Biochemist: The target is a DUF2218 domain-containing protein from Xanthomonadaceae.

Target sequence: MAGRARRRGVTQHCAGGGGGAAGRAYTRFPPMLPGMPPMPASRTTVASNDAARLLRTLCNHWRHKFELRRDSDTHAHIPFAEAATADFDVEGDALAIRVVHADAAGLARLQQVIESHLQRFARDETLAFDWRD

Starting binder: MPLSALLTPEERRRFREFLSRDAPSLSPARQDEWIEAMLSGARSRLTGEPSPAAERLERERPGFFGVARAALSDPLDERLRAAVRR

Modelled complex:
């Protein structure tokens, strides 16, 4: 599970203070295990004069491909895969978007796919995307 | 009959272009295998029947095919549903 994975798991471990005999064969420090770096993630908040319609249209477009989930009229979660997800929140005159992917190249591609779909659905409105960590 | 027979020539070209950009080491034969595996995974979601090929590919490239399917045209999904009904 990504998104929150970067919390944690990490530092206790120095506590291991050189835990047991096993860890010493290759490193003098606890190794950073494959679960430690968080999955690549990014977010943007997109201004729109009808953010709710954009989200509704996007969900209608993808609902037959993915098991998307609407927690409310203002929220959606789209699992493109276990390791590739997006979350959408309508916040006033904006659509907040968070994306997660197993690797940075896939994250960039997911951003592009979401952008192209939303821009097509926006008709005469030009959307601006400023993705951040 | 392979599931890739459901693709139009344009759709097949788009899939190969996607794979050539985002998985450039694949030979054409491997590209065809990946396309078939992805379509089998899409069928699996419709039927509930597992697709071992799609599962292997997801382990090899986590998240890759979900993004590829998000770019697919809706007419392909309709054709998959029709093929599932028999």

Structural biologist: All structures and outcomes here are computed predictions, and none is confirmed by experiment.

Biochemist: The first mutant changes the binder with R45W, E58R and A70T. What do the old residues touch?

Structural biologist: On the target, R45 hydrogen-bonds to the K65 backbone, E58 grazes A81, and A70 lies against W62, F66 and F80, with a backbone hydrogen bond to W62. The mutant is predicted to bind much worse and has no reliable placement. Threonine may crowd that aromatic cluster, though any of the three could be responsible.

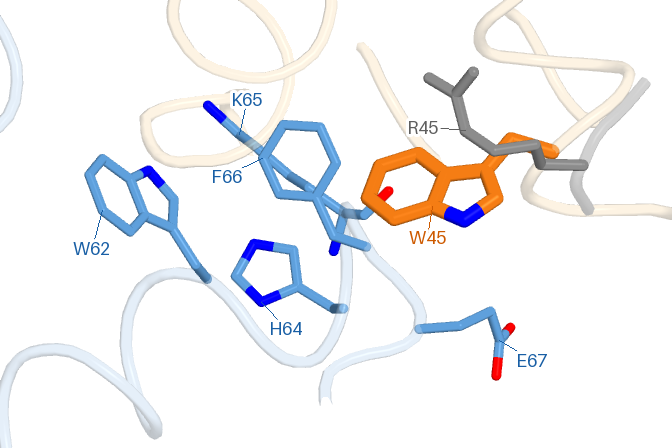
R45W overlaid on the earlier pose near target H64, K65 and F66, with the old side chain gray, the new one orange and target residues blue. In every panel, a dashed line is a polar contact in that particular model; a bond that most other predictions lack is treated as absent in the text.

Biochemist: What about R21W, P62N and V67Y?

Structural biologist: R21 rests against target R109 despite their like charges, P62 brushes target A83, H101 and A102, and V67 meets target R109 and L110. Predicted affinity decreases sharply, leaving the docking uncertain. Tyrosine might be too large for valine's place, but it isn't tested alone.

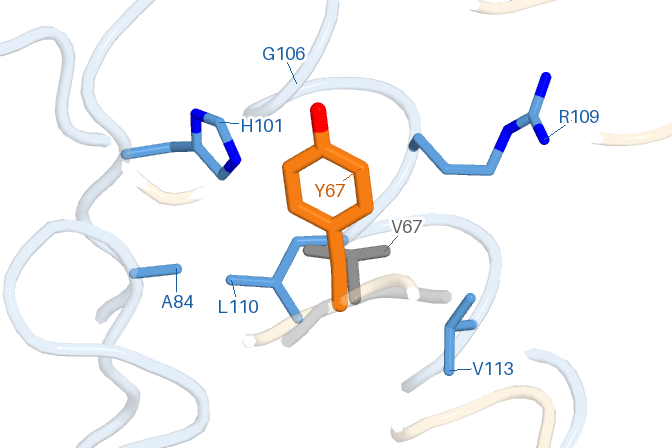
V67Y overlaid on the earlier pose near target R109 and L110.

Biochemist: And D22W, R69G and L72F?

Structural biologist: D22 forms a salt bridge with target R109. R69 and L72 hydrogen-bond to target K65, and R69 also lies along K65 and F66. This mutant is predicted to bind worse. W22 covers target A105, G106 and R109, while G69 keeps only a backbone hydrogen bond. The added surface may not repay the lost charge pair and packing.

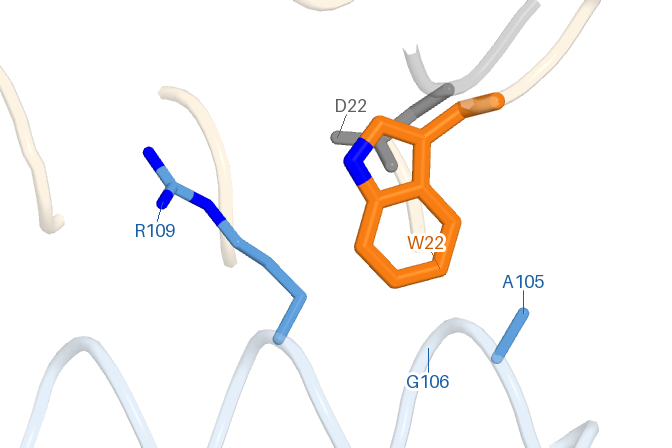
D22W with target A105, G106 and R109.

Biochemist: Suppose R69Y alone replaces that arginine beside target K65 and F66?

Structural biologist: Predicted affinity increases greatly, making this the running best. Y69 keeps the packing and its own backbone hydrogen bond to K65. Binder L72 loses its hydrogen bond, but R45 gains one to the target F80 backbone, A71 reaches target V113, and D74 pairs with target R120. A neutral ring probably suits a lysine and a phenylalanine better than another positive charge does.

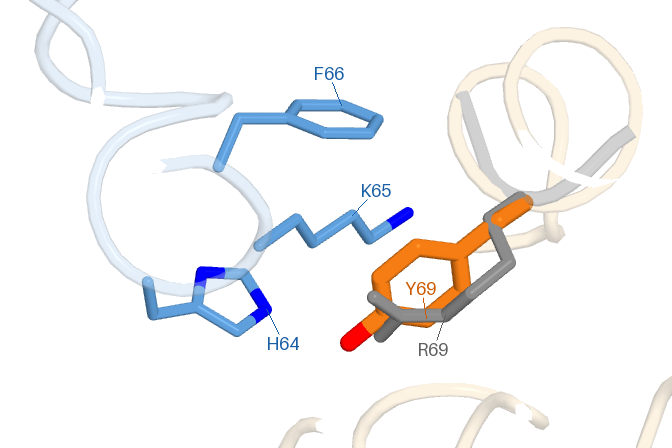
R69Y with target H64, K65 and F66.

Biochemist: On that background, what do D22Y and A70K do?

Structural biologist: They replace the salt bridge to target R109 and the alanine in the target's aromatic cluster. The pair is predicted to destabilize the complex severely, and no dependable pose emerges. Losing the bridge or burying a long, charged lysine could each contribute.

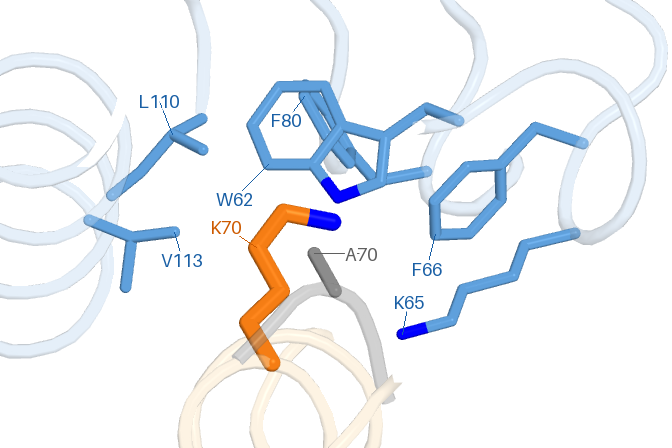
A70K overlaid on the earlier pose near target W62, F66 and F80.

Biochemist: How about E55R?

Structural biologist: E55, in the binder's third helix, has no lasting target contact. The mutant is predicted to bind far worse. R55 makes none either, yet binder D74 loses its bridge to target R120. The contacts don't explain that link.

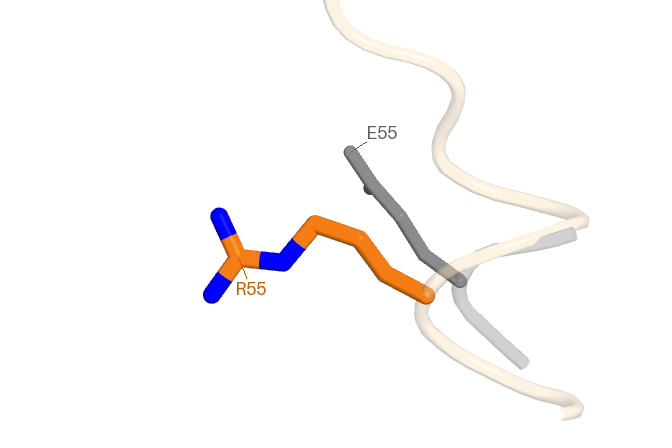
E55R, with no target residue close enough to draw.

Biochemist: And D22E with A54V?

Structural biologist: D22 pairs with target R109, while A54 has no regular partner. Predicted affinity increases, and both substitutions join the running best. E22 only grazes R109 and V54 gains no partner, so the reason is unclear. Glutamate's greater helix preference is one possibility.

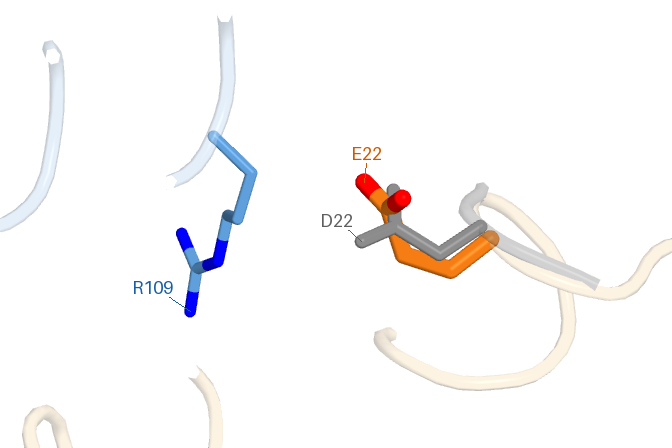
D22E with target R109.

Biochemist: What happens with R45M?

Structural biologist: R45 now leans on target F66 and hydrogen-bonds to the target F80 backbone. The substitution is predicted to destabilize the complex. Methionine cannot donate that bond and, in this pose, only skims target K65 and F66, apparently too little to compensate.

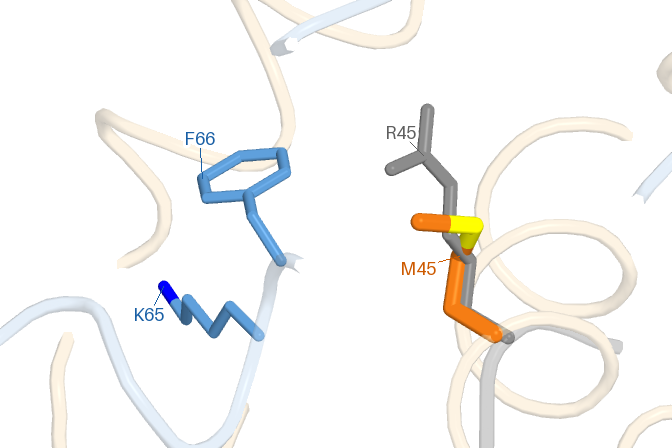
R45M with target K65 and F66, the old binder overlaid on the new pose.

Biochemist: And L72H, in a binder loop?

Structural biologist: L72 makes only light contact with target K65. Predicted affinity decreases steeply. H72 holds no lasting contact, and binder A71 comes off target V113, so leucine may help position its neighbor.

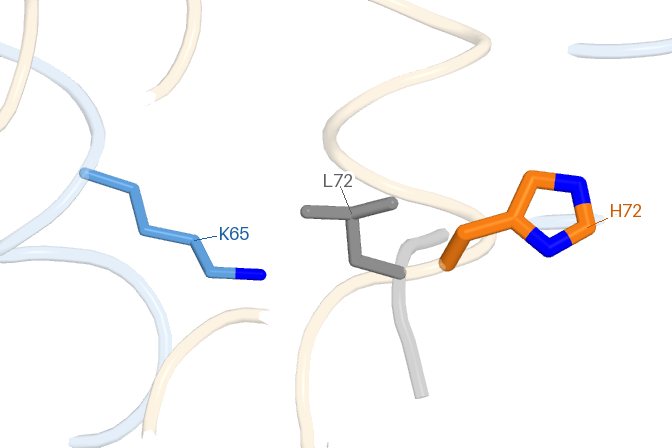
L72H with target K65.

Biochemist: What does W34Y do?

Structural biologist: W34, in the binder's second helix, has no consistent target contact. The mutant is predicted to bind worse. Y34 has none either, so any cause is probably indirect, perhaps altered packing within the binder.

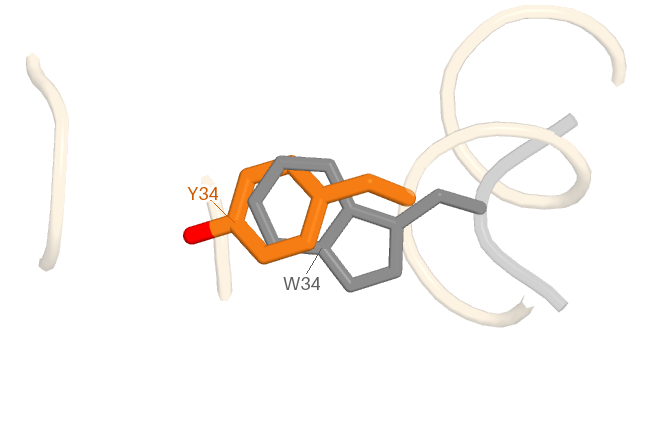
W34Y, with no target residue close enough to draw.

Biochemist: Take M38L, R45S and V67L together.

Structural biologist: M38 has no regular partner, R45 engages target F66 and F80, and V67 meets target R109 and L110. The set is predicted to destabilize the complex strongly. L67 keeps valine's partners and binder D77 gains contact with target H64, but S45 loses its hold and binder A71 leaves target V113. Serine may be too short, although the effects can't be separated.

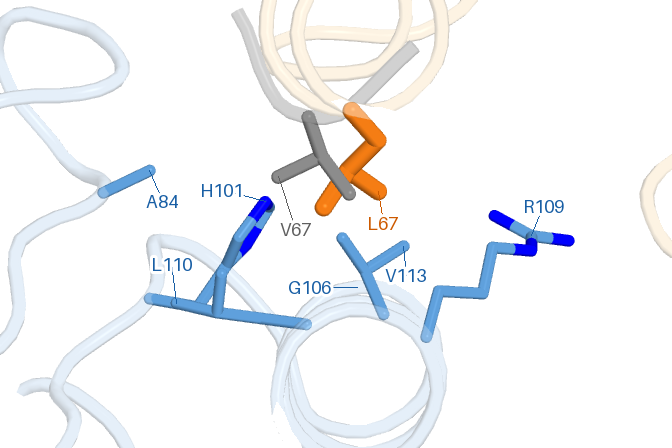
V67L with target R109 and L110.

Biochemist: What about P62M?

Structural biologist: This loop proline brushes target A83 and H101 through D103. Predicted affinity decreases greatly. M62 settles against target A102 and the binder shifts. New hydrogen bonds form to target H61, K65 and H117, but binder Y69 and A70 lose their backbone bonds. Proline's rigidity may keep the following helix aligned.

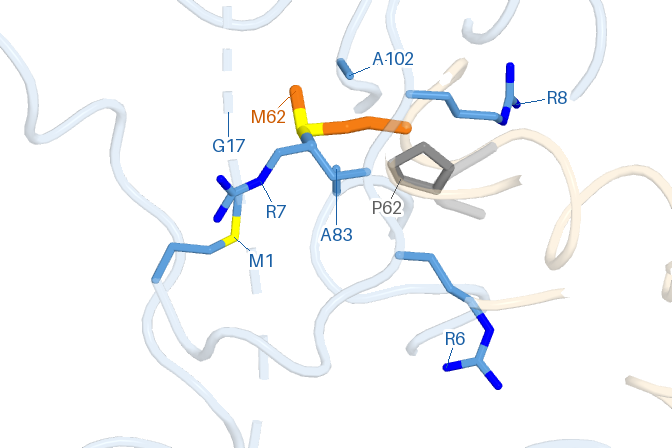
P62M with target residues including A83 and A102.

Biochemist: And R45M, E55R and P75D in combination?

Structural biologist: Of the old residues, only R45 steadily touches the target, at F66 and F80. The mutant is predicted to bind better and becomes the running best. The pose shifts, laying M45 across target H64 through E67. Binder F64 gains target H101 and D103, and E58 gains target A81, while F18 and A71 lose packing. R55 and D75 have no lasting partners. R45M and E55R each lowered predicted affinity alone, so their effects seem to depend on context, and P75D is never isolated.

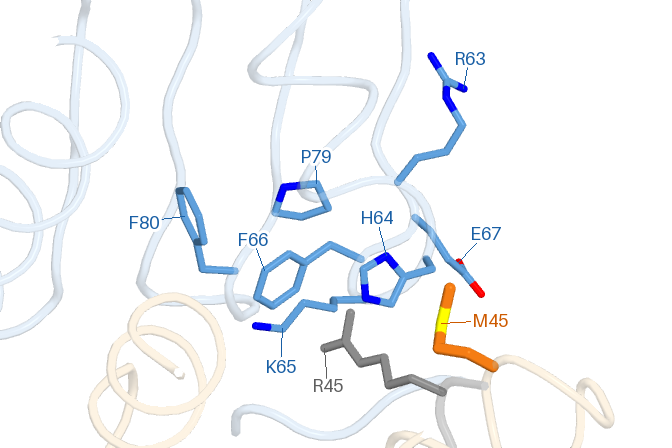
R45M with target H64, K65, F66 and E67.

Biochemist: From there, what does A71V do?

Structural biologist: A71 now just grazes target R109 and V113. Valine is predicted to destabilize the complex substantially. It packs against V113, but the binder moves and M45 loses target H64, K65 and F66. The extra bulk probably gains one contact at the expense of a broader patch.

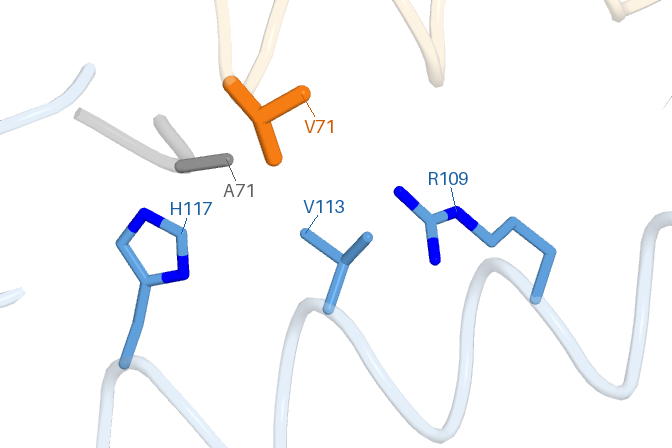
A71V with target R109, V113 and H117.

Biochemist: How do E22A, R55T and R81Y fare?

Structural biologist: In the running best, E22 forms a salt bridge with target R109, R55 has no regular partner, and R81 packs against and hydrogen-bonds to target H64. This mutant is predicted to bind much worse. It docks differently, with Y81 on target K65 and F66 and A22 disengaged. Removing two polar anchors may permit the move.

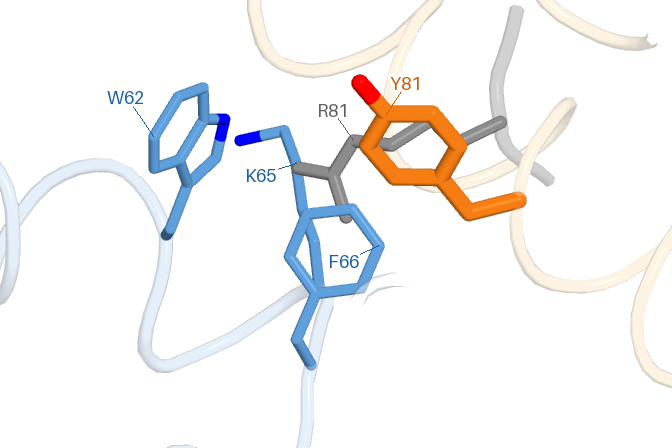
R81Y with target W62, K65 and F66, the old binder overlaid on the new pose.

Biochemist: What of E22R, Y69F and D74M?

Structural biologist: E22 and D74 pair with target R109 and R120, and Y69 lies on target K65 and F66. Predicted affinity decreases sharply, with no trustworthy placement. Both acids are gone and R22 could repel R109, so this says little about tyrosine's hydroxyl.

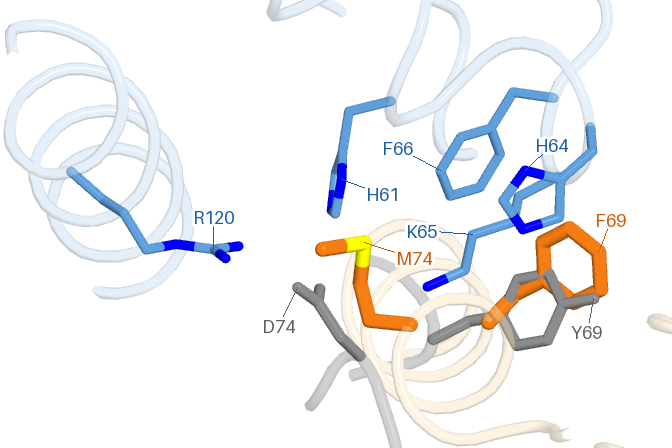
D74M and Y69F overlaid on the earlier pose near target K65, F66 and R120.

Biochemist: And F64M, A70F and L72I?

Structural biologist: F64 rests on target H101, D103 and G106, A70 sits in the aromatic cluster, and L72 skims target K65. The mutant is predicted to bind far worse, and its pose is unresolved. Every larger residue tried at binder position 70 accompanies this result, which suggests a tight space, though other substitutions are always present.

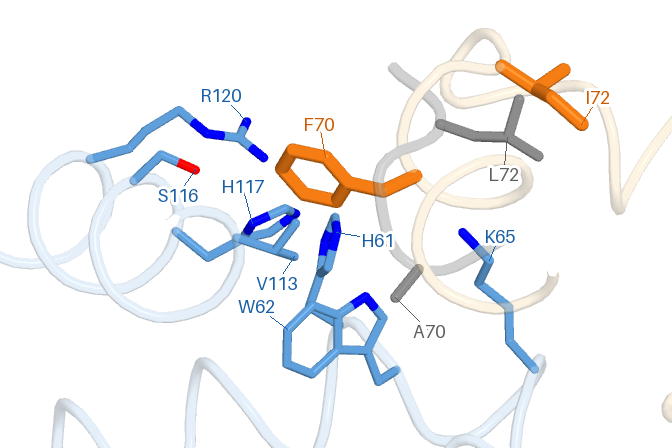
A70F and L72I overlaid on the earlier pose near target W62, K65 and V113.

Biochemist: Which design is best overall?

Structural biologist: The one carrying D22E, R45M, A54V, E55R, R69Y and P75D. It is predicted to bind much better than the start, with a confidently modelled interface.

Final binder: MPLSALLTPEERRRFREFLSREAPSLSPARQDEWIEAMLSGARSMLTGEPSPAVRRLERERPGFFGVAYAALSDDLDERLRAAVRR

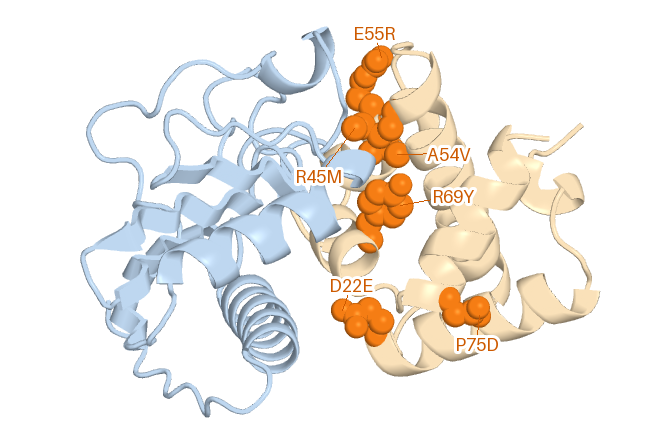
The final complex, with the target pale blue, the binder pale orange and side chains that differ from the start as orange spheres.

Biochemist: So what does this target want from a binder?

Structural biologist: The predictions favor a close fit around target W62 through F66. The clearest gain is tyrosine at binder position 69, against target K65 and F66. Beside it they favor a small A70 in the aromatic cluster, with both residues making backbone hydrogen bonds. Binder F64 and V67 add nonpolar packing from target H101 to L110, and position 45 suits a long side chain, arginine or methionine depending on context.

Around that core, the favored design sets acids at binder positions 22, 74 and 77 against target R109, R120 and K65, and R81 against target H64. The predictions argue against enlarging binder A71 and probably A70, removing the acids at 22 and 74, or replacing P62, L72 or W34, which seem to matter despite little or no target contact.